# Fitting a minibinder to a helical face of a tautomerase family protein

A glutamine projects from the middle of a helix on our target, a tautomerase family protein from Hydrogenophaga. Its amide can both donate and accept hydrogen bonds, and two helices of a 74-residue minibinder meet around it. All structures and binding effects here are computed predictions, not experimental measurements.

Target sequence: MPIIKFHVPDHPADDQALAQMADRIHEVCVGALQAQPDAIQLLIVPSRVLCGQPVYIEVLYREQPHRNAPVMAQLMQVLAAQSQAVFGATPRIRCIAVDQRLLHALH

Starting binder: SSEEEEEEYRSALEAIALLEESLEEAKTEDQYAFIEEMASMLLEEVENEELRRRIQELKDKAEKLRKKVAEAQG

In silico complex, binder last:
Amino acid sequence: MPIIKFHVPDHPADDQALAQMADRIHEVCVGALQAQPDAIQLLIVPSRVLCGQPVYIEVLYREQPHRNAPVMAQLMQVLAAQSQAVFGATPRIRCIAVDQRLLHALH
Amino acid sequence: SSEEEEEEYRSALEAIALLEESLEEAKTEDQYAFIEEMASMLLEEVENEELRRRIQELKDKAEKLRKKVAEAQG
Repeated sequence: MPIIKFHVPDHPADDQALAQMADRIHEVCVGALQAQPDAIQLLIVPSRVLCGQPVYIEVLYREQPHRNAPVMAQLMQVLAAQSQAVFGATPRIRCIAVDQRLLHALH
Repeated sequence: SSEEEEEEYRSALEAIALLEESLEEAKTEDQYAFIEEMASMLLEEVENEELRRRIQELKDKAEKLRKKVAEAQG
């Protein structure tokens, strides 16, 4: 963790643009969240939007004392800027903190 | 401790700088609403009075601009 999913309707996106987005998001995850580089997972998930905003971003992250509102705000603002640049839309973002004592994971 | 206070201050400054950039580039109701929501989230946890004033000013400006855009489109 973090695991970041961009739910995006059919939108042609340039591979170079997606690579640049991934680099920017990886940078903020390492810098602001202090995530280990190999723990970051970023996905584009195709969607059919029946209601609500076209771009929805869900972040699952492990709760840590330093991952407070200012840290999460840095991540969310980078995500919104990248969504605007790549998909032309202001996203809806939901960040869900996971208590690691409740997380069952296979590496 | 003063190390934790310094880190919180620096982290809040970075978040505020991003908000300022976003507000300068924003043009749509959705962009202004996003800025207002981010400002509200920060005001719940940022305690430094100088930074709180800057965040509140950004929130107020975003709200004013959002309403102007809404009126122009209505």

That glutamine is target Q77. Binder helix 1 runs past target P70, Q74 and Q77, while helix 2 stretches from target T90 to A69. Each mutant of the binder is compared with the parent sequence, meaning the best design so far.

## The helix 2 face and positions outside the interface

We begin with F34E. The binder's F34, on helix 2, rests against target Q77, A80 and I93. The short version: binding is likely far worse. The mutant cannot be placed reliably on the target, so there are no new contacts to read. Presumably a carboxylate is costly to bury on the largely nonpolar patch that the ring covers. F34 stays.

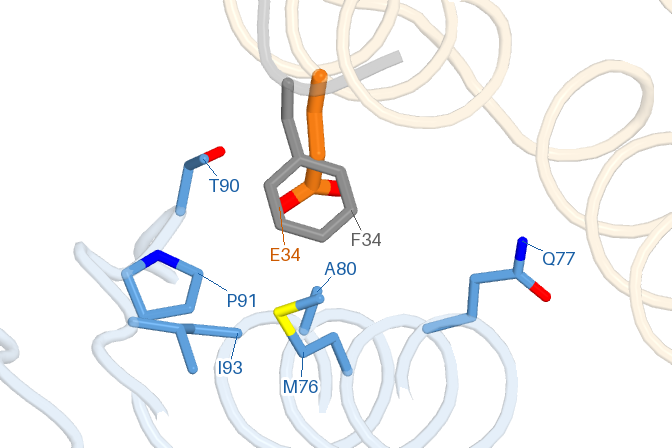
F34E beside target Q77, A80 and I93, with the old side chain gray, the new one orange and target residues blue. The close-ups each come from a single predicted structure, whose polar contacts are dashed; the text counts only contacts that most of the models share.

The next mutant pairs E25K on helix 1 with A39S on helix 2. Neither original residue makes lasting contact with the target. With both mutations in place, the binder roughly matches the parent sequence in predicted binding. The replacements also stay out of the interface, which probably explains the result, and neither is kept.

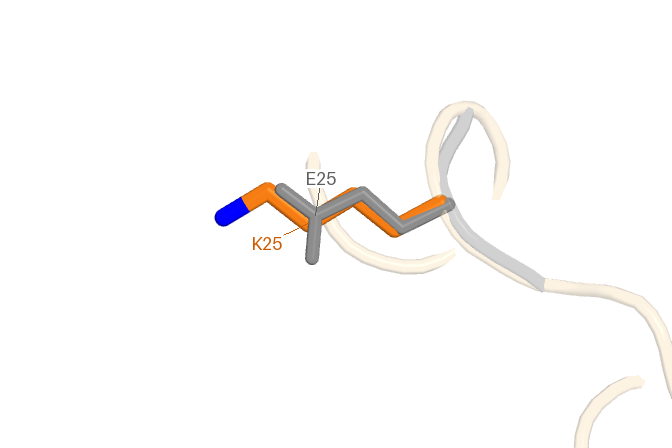
E25K, with no target residue near enough to be drawn.

## Helix 1 along target P70, Q74 and Q77

E8F replaces a glutamate early in helix 1 that has no steady partner on the target. The predicted effect on binding is favorable. The new ring lies against target N68 and P70. Elsewhere, binder E7 gains a hydrogen bond to target Q34, and binder S11 loses its side-chain bond to target Q74. Aromatic rings sit well against proline, so covering target P70 is a plausible source of the gain. E8F enters the parent sequence.

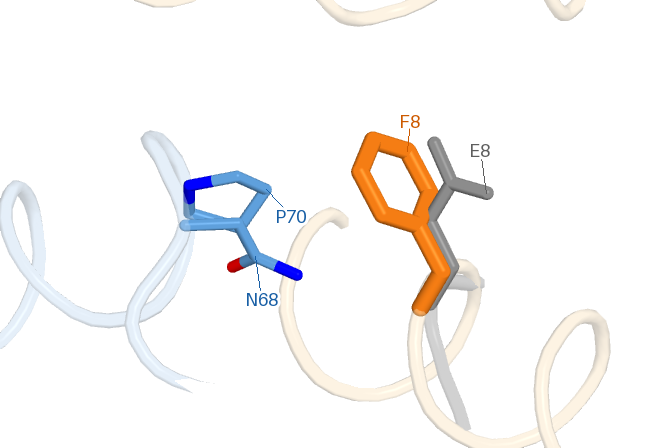
E8F beside target N68 and P70.

A15S adds a hydroxyl to a helix 1 alanine whose backbone hydrogen-bonds to target Q77. After this mutation, the binder is expected to hold the target far more loosely than the parent sequence does. Serine keeps that bond and adds one to the backbone of target P70, while binder E7 loses its link to target Q34. Where helices approach closely, a new hydrogen bond may not repay the cost of crowding and of stripping water from a hydroxyl. Alanine stays.

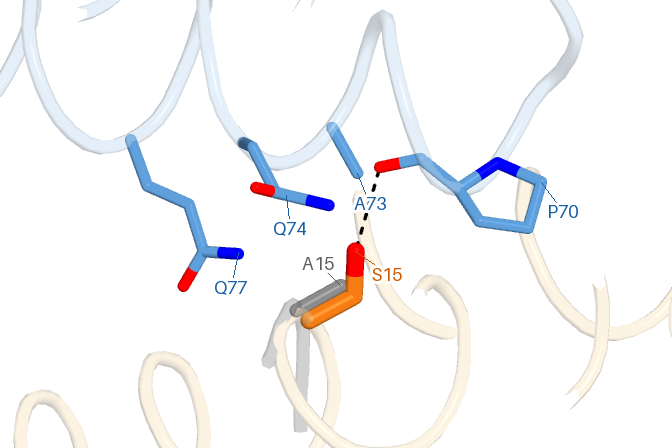
A15S among target P70, A73, Q74 and Q77.

E14R and L18R come together on helix 1, where E14 touches target Q74 and L18 lies across target Q74 and Q77. Predicted affinity turns out lower. R14 only grazes target Q74, and R18 retains just target Q77. Binder E37 gains a salt bridge to target R94, but binder S11 and L19 lose their backbone bonds to the glutamines. Long, charged side chains may unseat this stretch of helix, though neither mutation can be blamed individually. Both are dropped.

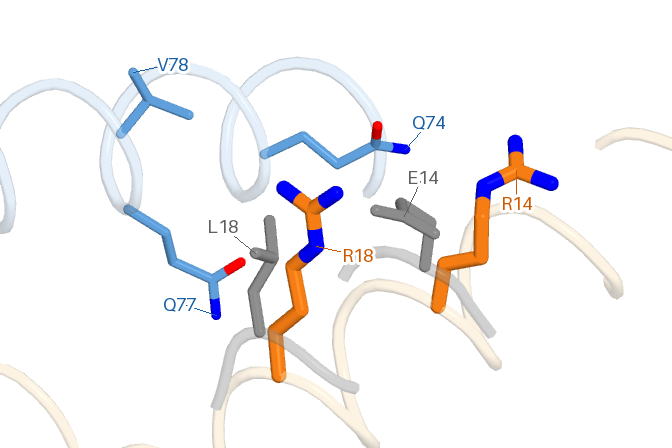
L18R and E14R near target Q74, Q77 and V78.

S11A with A15Y alters two small residues whose backbones bond to target Q74 and Q77, respectively. The model suggests that the pair leaves affinity far lower than before. No dependable bound arrangement emerges. A reasonable guess is that tyrosine cannot fit the space that alanine occupies, although this mutant alone cannot separate the two mutations. The parent sequence stands.

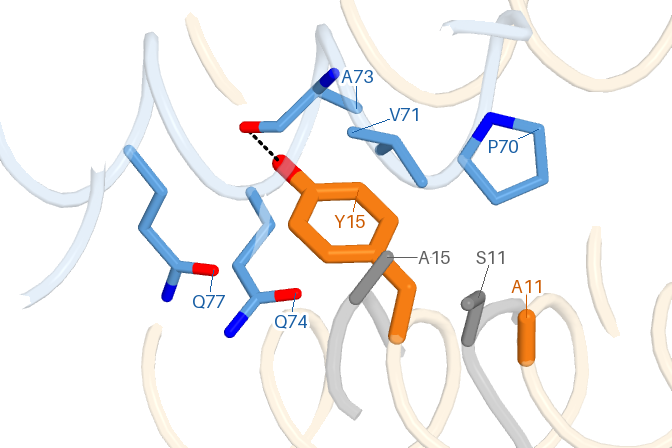
A15Y and S11A facing target P70, A73, Q74 and Q77.

L19K changes a helix 1 leucine that leans on target Q77 and also hydrogen-bonds to it through the backbone. In short, much worse binding is likely. The binder's placement is uncertain, so any explanation is tentative. Leucine may shelter the glutamine's hydrogen bonds from water, a job that a flexible, charged lysine would do poorly. L19 is retained.

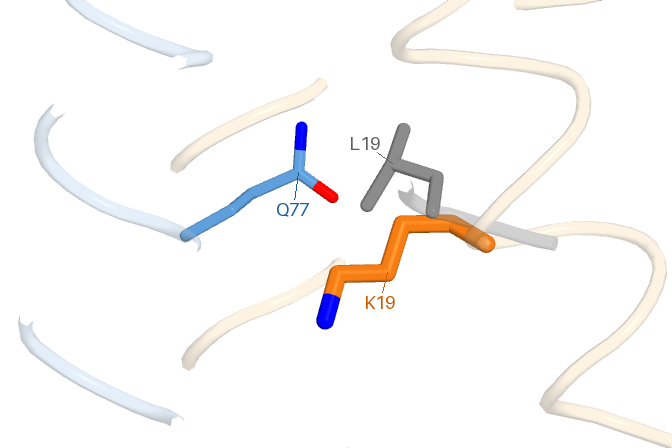
L19K next to target Q77.

Now S11A appears alone, at the serine whose backbone bonds to target Q74. With it in place, the binder is predicted to perform about as well as the parent sequence. The backbone bond survives, binder A15 gains contact with target P70, and binder E7 lets go of target Q34. The hydroxyl therefore seems dispensable, which points to A15Y as the likely trouble in the earlier pair. S11A is not carried forward.

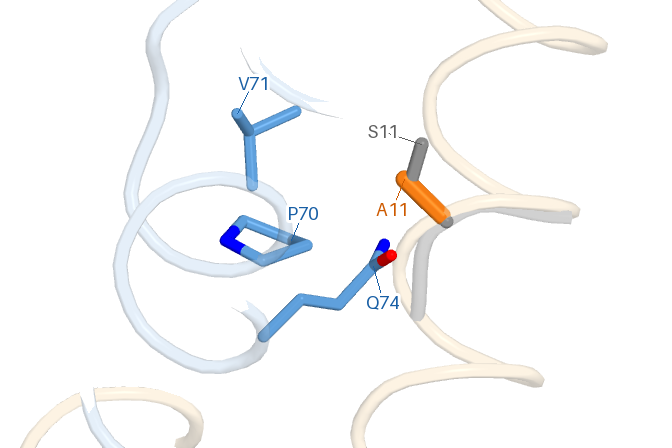
S11A near target P70, V71 and Q74.

## The rim of the site, from target A69 to T90

A12T and Q31Y act at opposite ends of the interface. Binder A12 touches target P70, and binder Q31, early in helix 2, hydrogen-bonds to target Q84. Evaluated for binding, the pair receives a favorable prediction. T12 still touches target P70, while Y31 settles against target A80 and T90 and bonds to the latter through its own backbone.

The hydrogen bonds to target Q77 also shift, from the backbones of binder A15 and L19 to the backbone of L18 and the side chain of S22. The tyrosine's broad contact is an attractive explanation, but threonine may contribute too. Both mutations join the parent sequence.

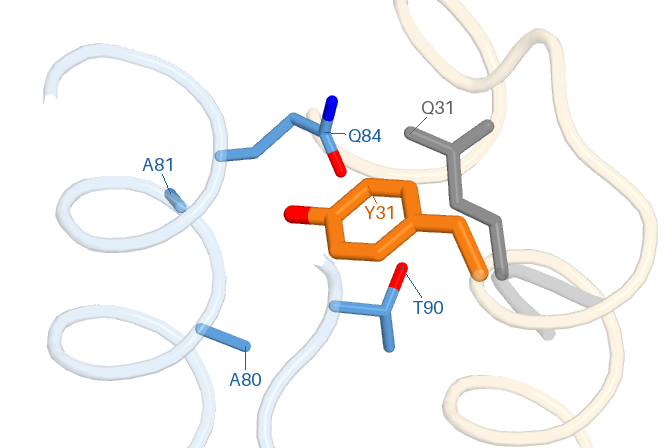
Q31Y beside target A80, A81, Q84 and T90.

S22H is paired with M41L. Binder S22 now hydrogen-bonds to target Q77, and M41 on helix 2 spans target A69, A73 and M76. After these mutations, the modelled grip is far looser than that of the parent sequence. H22 touches target Q77 and A81 without the hydrogen bond, L41 merely brushes target A69 and M76, and binder Y31 loses its bond to target T90. Branched leucine probably lacks methionine's reach, but the histidine may share the blame. Neither is kept.

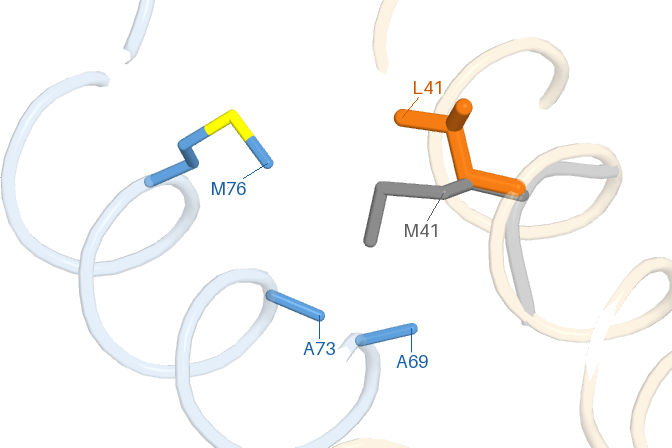
M41L facing target A69, A73 and M76.

S11A returns alongside S22N, changing the serines that bond to target Q74 through the backbone and to target Q77 through the side chain, respectively. Computed affinity turns out essentially unchanged. A11 keeps its backbone bond, and N22 bonds to the backbone of target Q77. The backbones of binder A15 and L19 also re-engage that glutamine in place of L18. Apparently a modest polar residue at position 22 supports a comparable network. The parent sequence stays as it is.

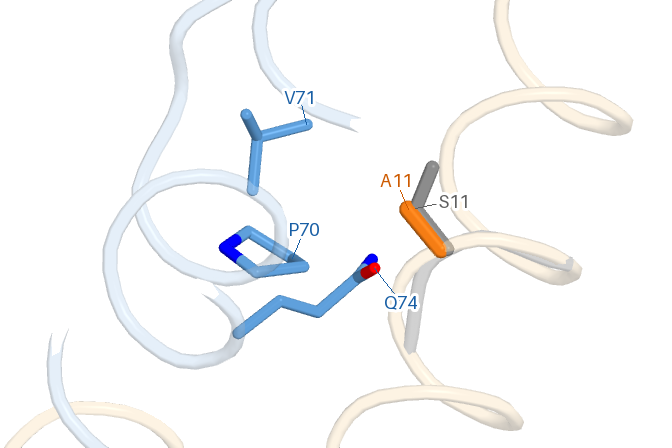
S11A with target P70, V71 and Q74.

## The patch around target A80

S11F and F34Y both add bulk. Binder S11 has its backbone bond to target Q74, and F34 currently lies against target Q77 and A80. According to the model, the pair leaves affinity far below that of the parent sequence. There is no trustworthy bound structure to inspect. A ring at position 11 could crowd the target helix, or the tyrosine hydroxyl could be buried without a partner. Both mutations are discarded.

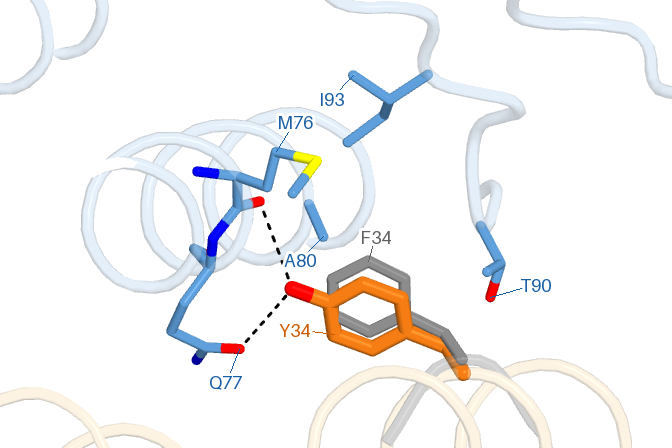
F34Y among target M76, Q77, A80, T90 and I93.

T12I with F34H changes the threonine on target P70 and the phenylalanine on target Q77 and A80. The brief verdict is that binding is likely far worse. I12 keeps the proline contact, while H34 hydrogen-bonds to target Q77 and touches target A80 and T90. Binder F8 loses target N68, and binder L42 loses target P70. A smaller, polar ring may suit this patch poorly, though isoleucine could also be disturbing its neighbors. Neither is adopted.

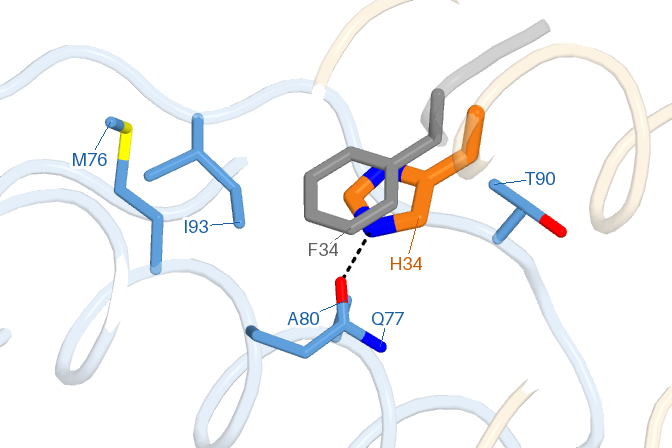
F34H near target M76, Q77, A80, T90 and I93.

Y31Q and F34M replace neighboring rings on helix 2, which together cover target Q77, A80 and T90. With these in place, the binder is predicted to underperform the parent sequence by a wide margin. Q31 returns to its hydrogen bond with target Q84, and M34 contacts target A80, T90 and P91 but not Q77. Binder M38 also trades target A73 for Q77. Flexible chains probably cover this surface less well than flat rings, although their separate costs are unknown. Both rings remain.

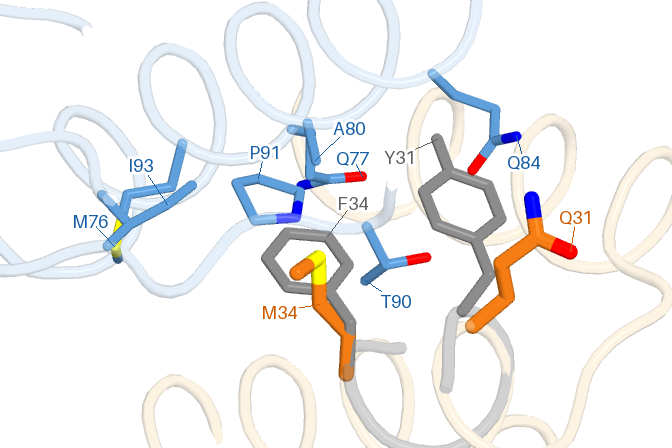
F34M and Y31Q with target Q77, A80, Q84, T90 and P91.

## The two ends of the target helix

L42I rearranges a helix 2 side chain that sits against target P70 and A73. The computed call on binding is strongly unfavorable. I42 keeps target A73 but loses the proline, and gains elsewhere, including a bond from binder E45 to the backbone of target A69, do not compensate. These residues have the same size and similar hydrophobicity, so shape is the likely issue: isoleucine branches closer to the backbone and is somewhat less comfortable in a helix. Leucine stays.

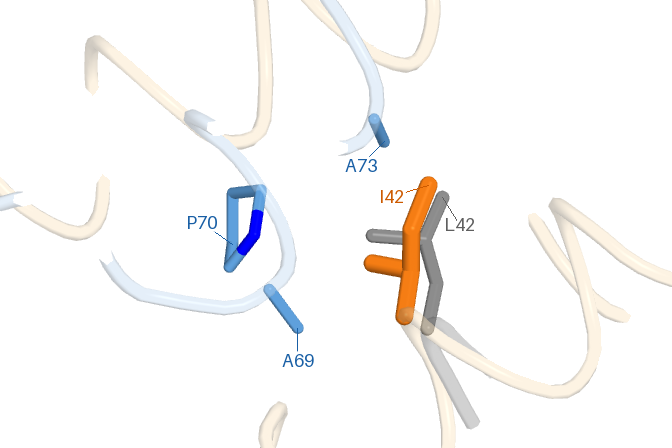
L42I beside target A69, P70 and A73.

F8N and S22Y remove a ring near one end of helix 1 and add one near the other. Binder F8 covers target N68 and P70, while S22 bonds to target Q77. Afterward, the binder is expected to hold on more loosely than the parent sequence. N8 hydrogen-bonds to target N68 but leaves the proline, and Y22 lies against target Q77 and A81 without serine's bond. Either loss could matter, as could the lost bond from binder Y31 to target T90. The pair is set aside.

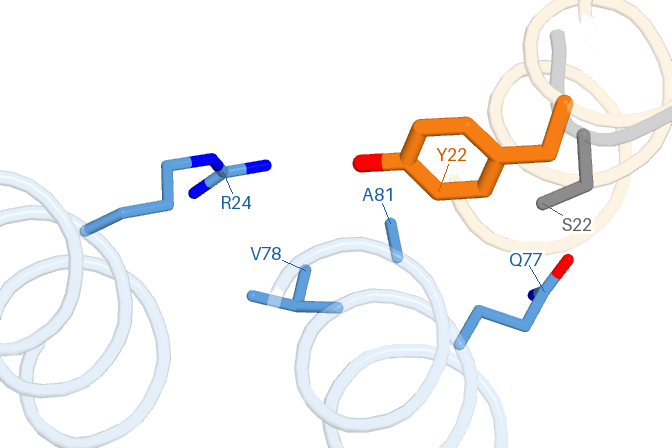
S22Y near target R24, Q77, V78 and A81.

F8E and Y31Q restore two starting residues, replacing the ring on target N68 and P70 and the ring on target A80 and T90. Affinity comes out lower in the prediction. E8 only skims target N68, Q31 makes faint contact with target Q84 and T90, and binder S22 loses its bond to target Q77. Since T12 is still present, threonine alone appears unable to sustain the earlier gains. The parent sequence keeps both rings.

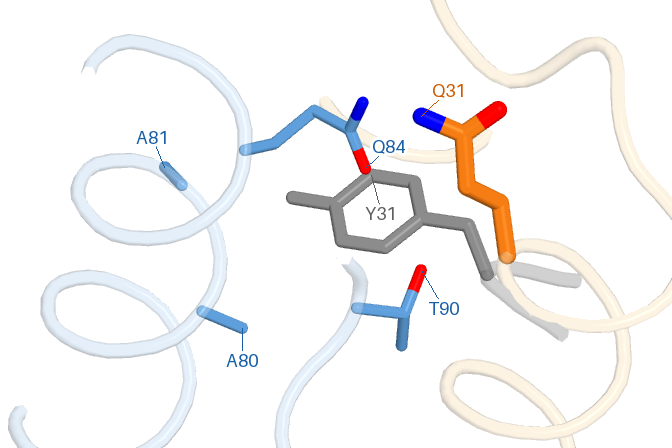
Y31Q beside target A80, A81, Q84 and T90.

## The interface as a whole

The best design carries E8F, A12T and Q31Y. It is predicted to bind far better than the starting binder, and its interface is modelled with confidence.

Final binder: SSEEEEEFYRSTLEAIALLEESLEEAKTEDYYAFIEEMASMLLEEVENEELRRRIQELKDKAEKLRKKVAEAQG

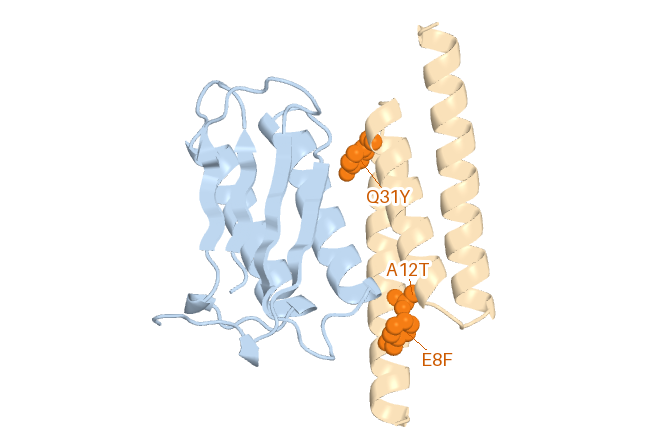
The final complex, with the target pale blue, the binder pale orange and side chains that differ from the start as orange spheres.

The predictions favor a binder with aromatic rings at both ends of the site: F8 over target N68 and P70, and Y31 over target A80 and T90. The case for F8 is cleaner, because Y31 arrives together with T12. Between them, helix 2 supplies a nonpolar strip of F34, M38, M41 and L42. Leucine is clearly preferred to isoleucine at 42, and every mutant that replaces F34 fares far worse, though only glutamate is tested alone. Support for a long methionine at 41 rests on a paired mutant, and M38 is untested.

On helix 1, the predictions favor a small alanine at 15 and leucine at 19, and probably at 18, around target Q77. Serine or alanine serves at binder position 11, and a compact hydrogen-bonding residue, serine or asparagine, at 22. They disfavor charge at 19 or 34, paired arginines at 14 and 18, and a hydroxyl or, apparently, a large ring at 15. They also caution against trading a snug nonpolar contact for a hydrogen bond: binder S15, H34 and N8 each make a new one, yet each belongs to a mutant predicted to bind more weakly.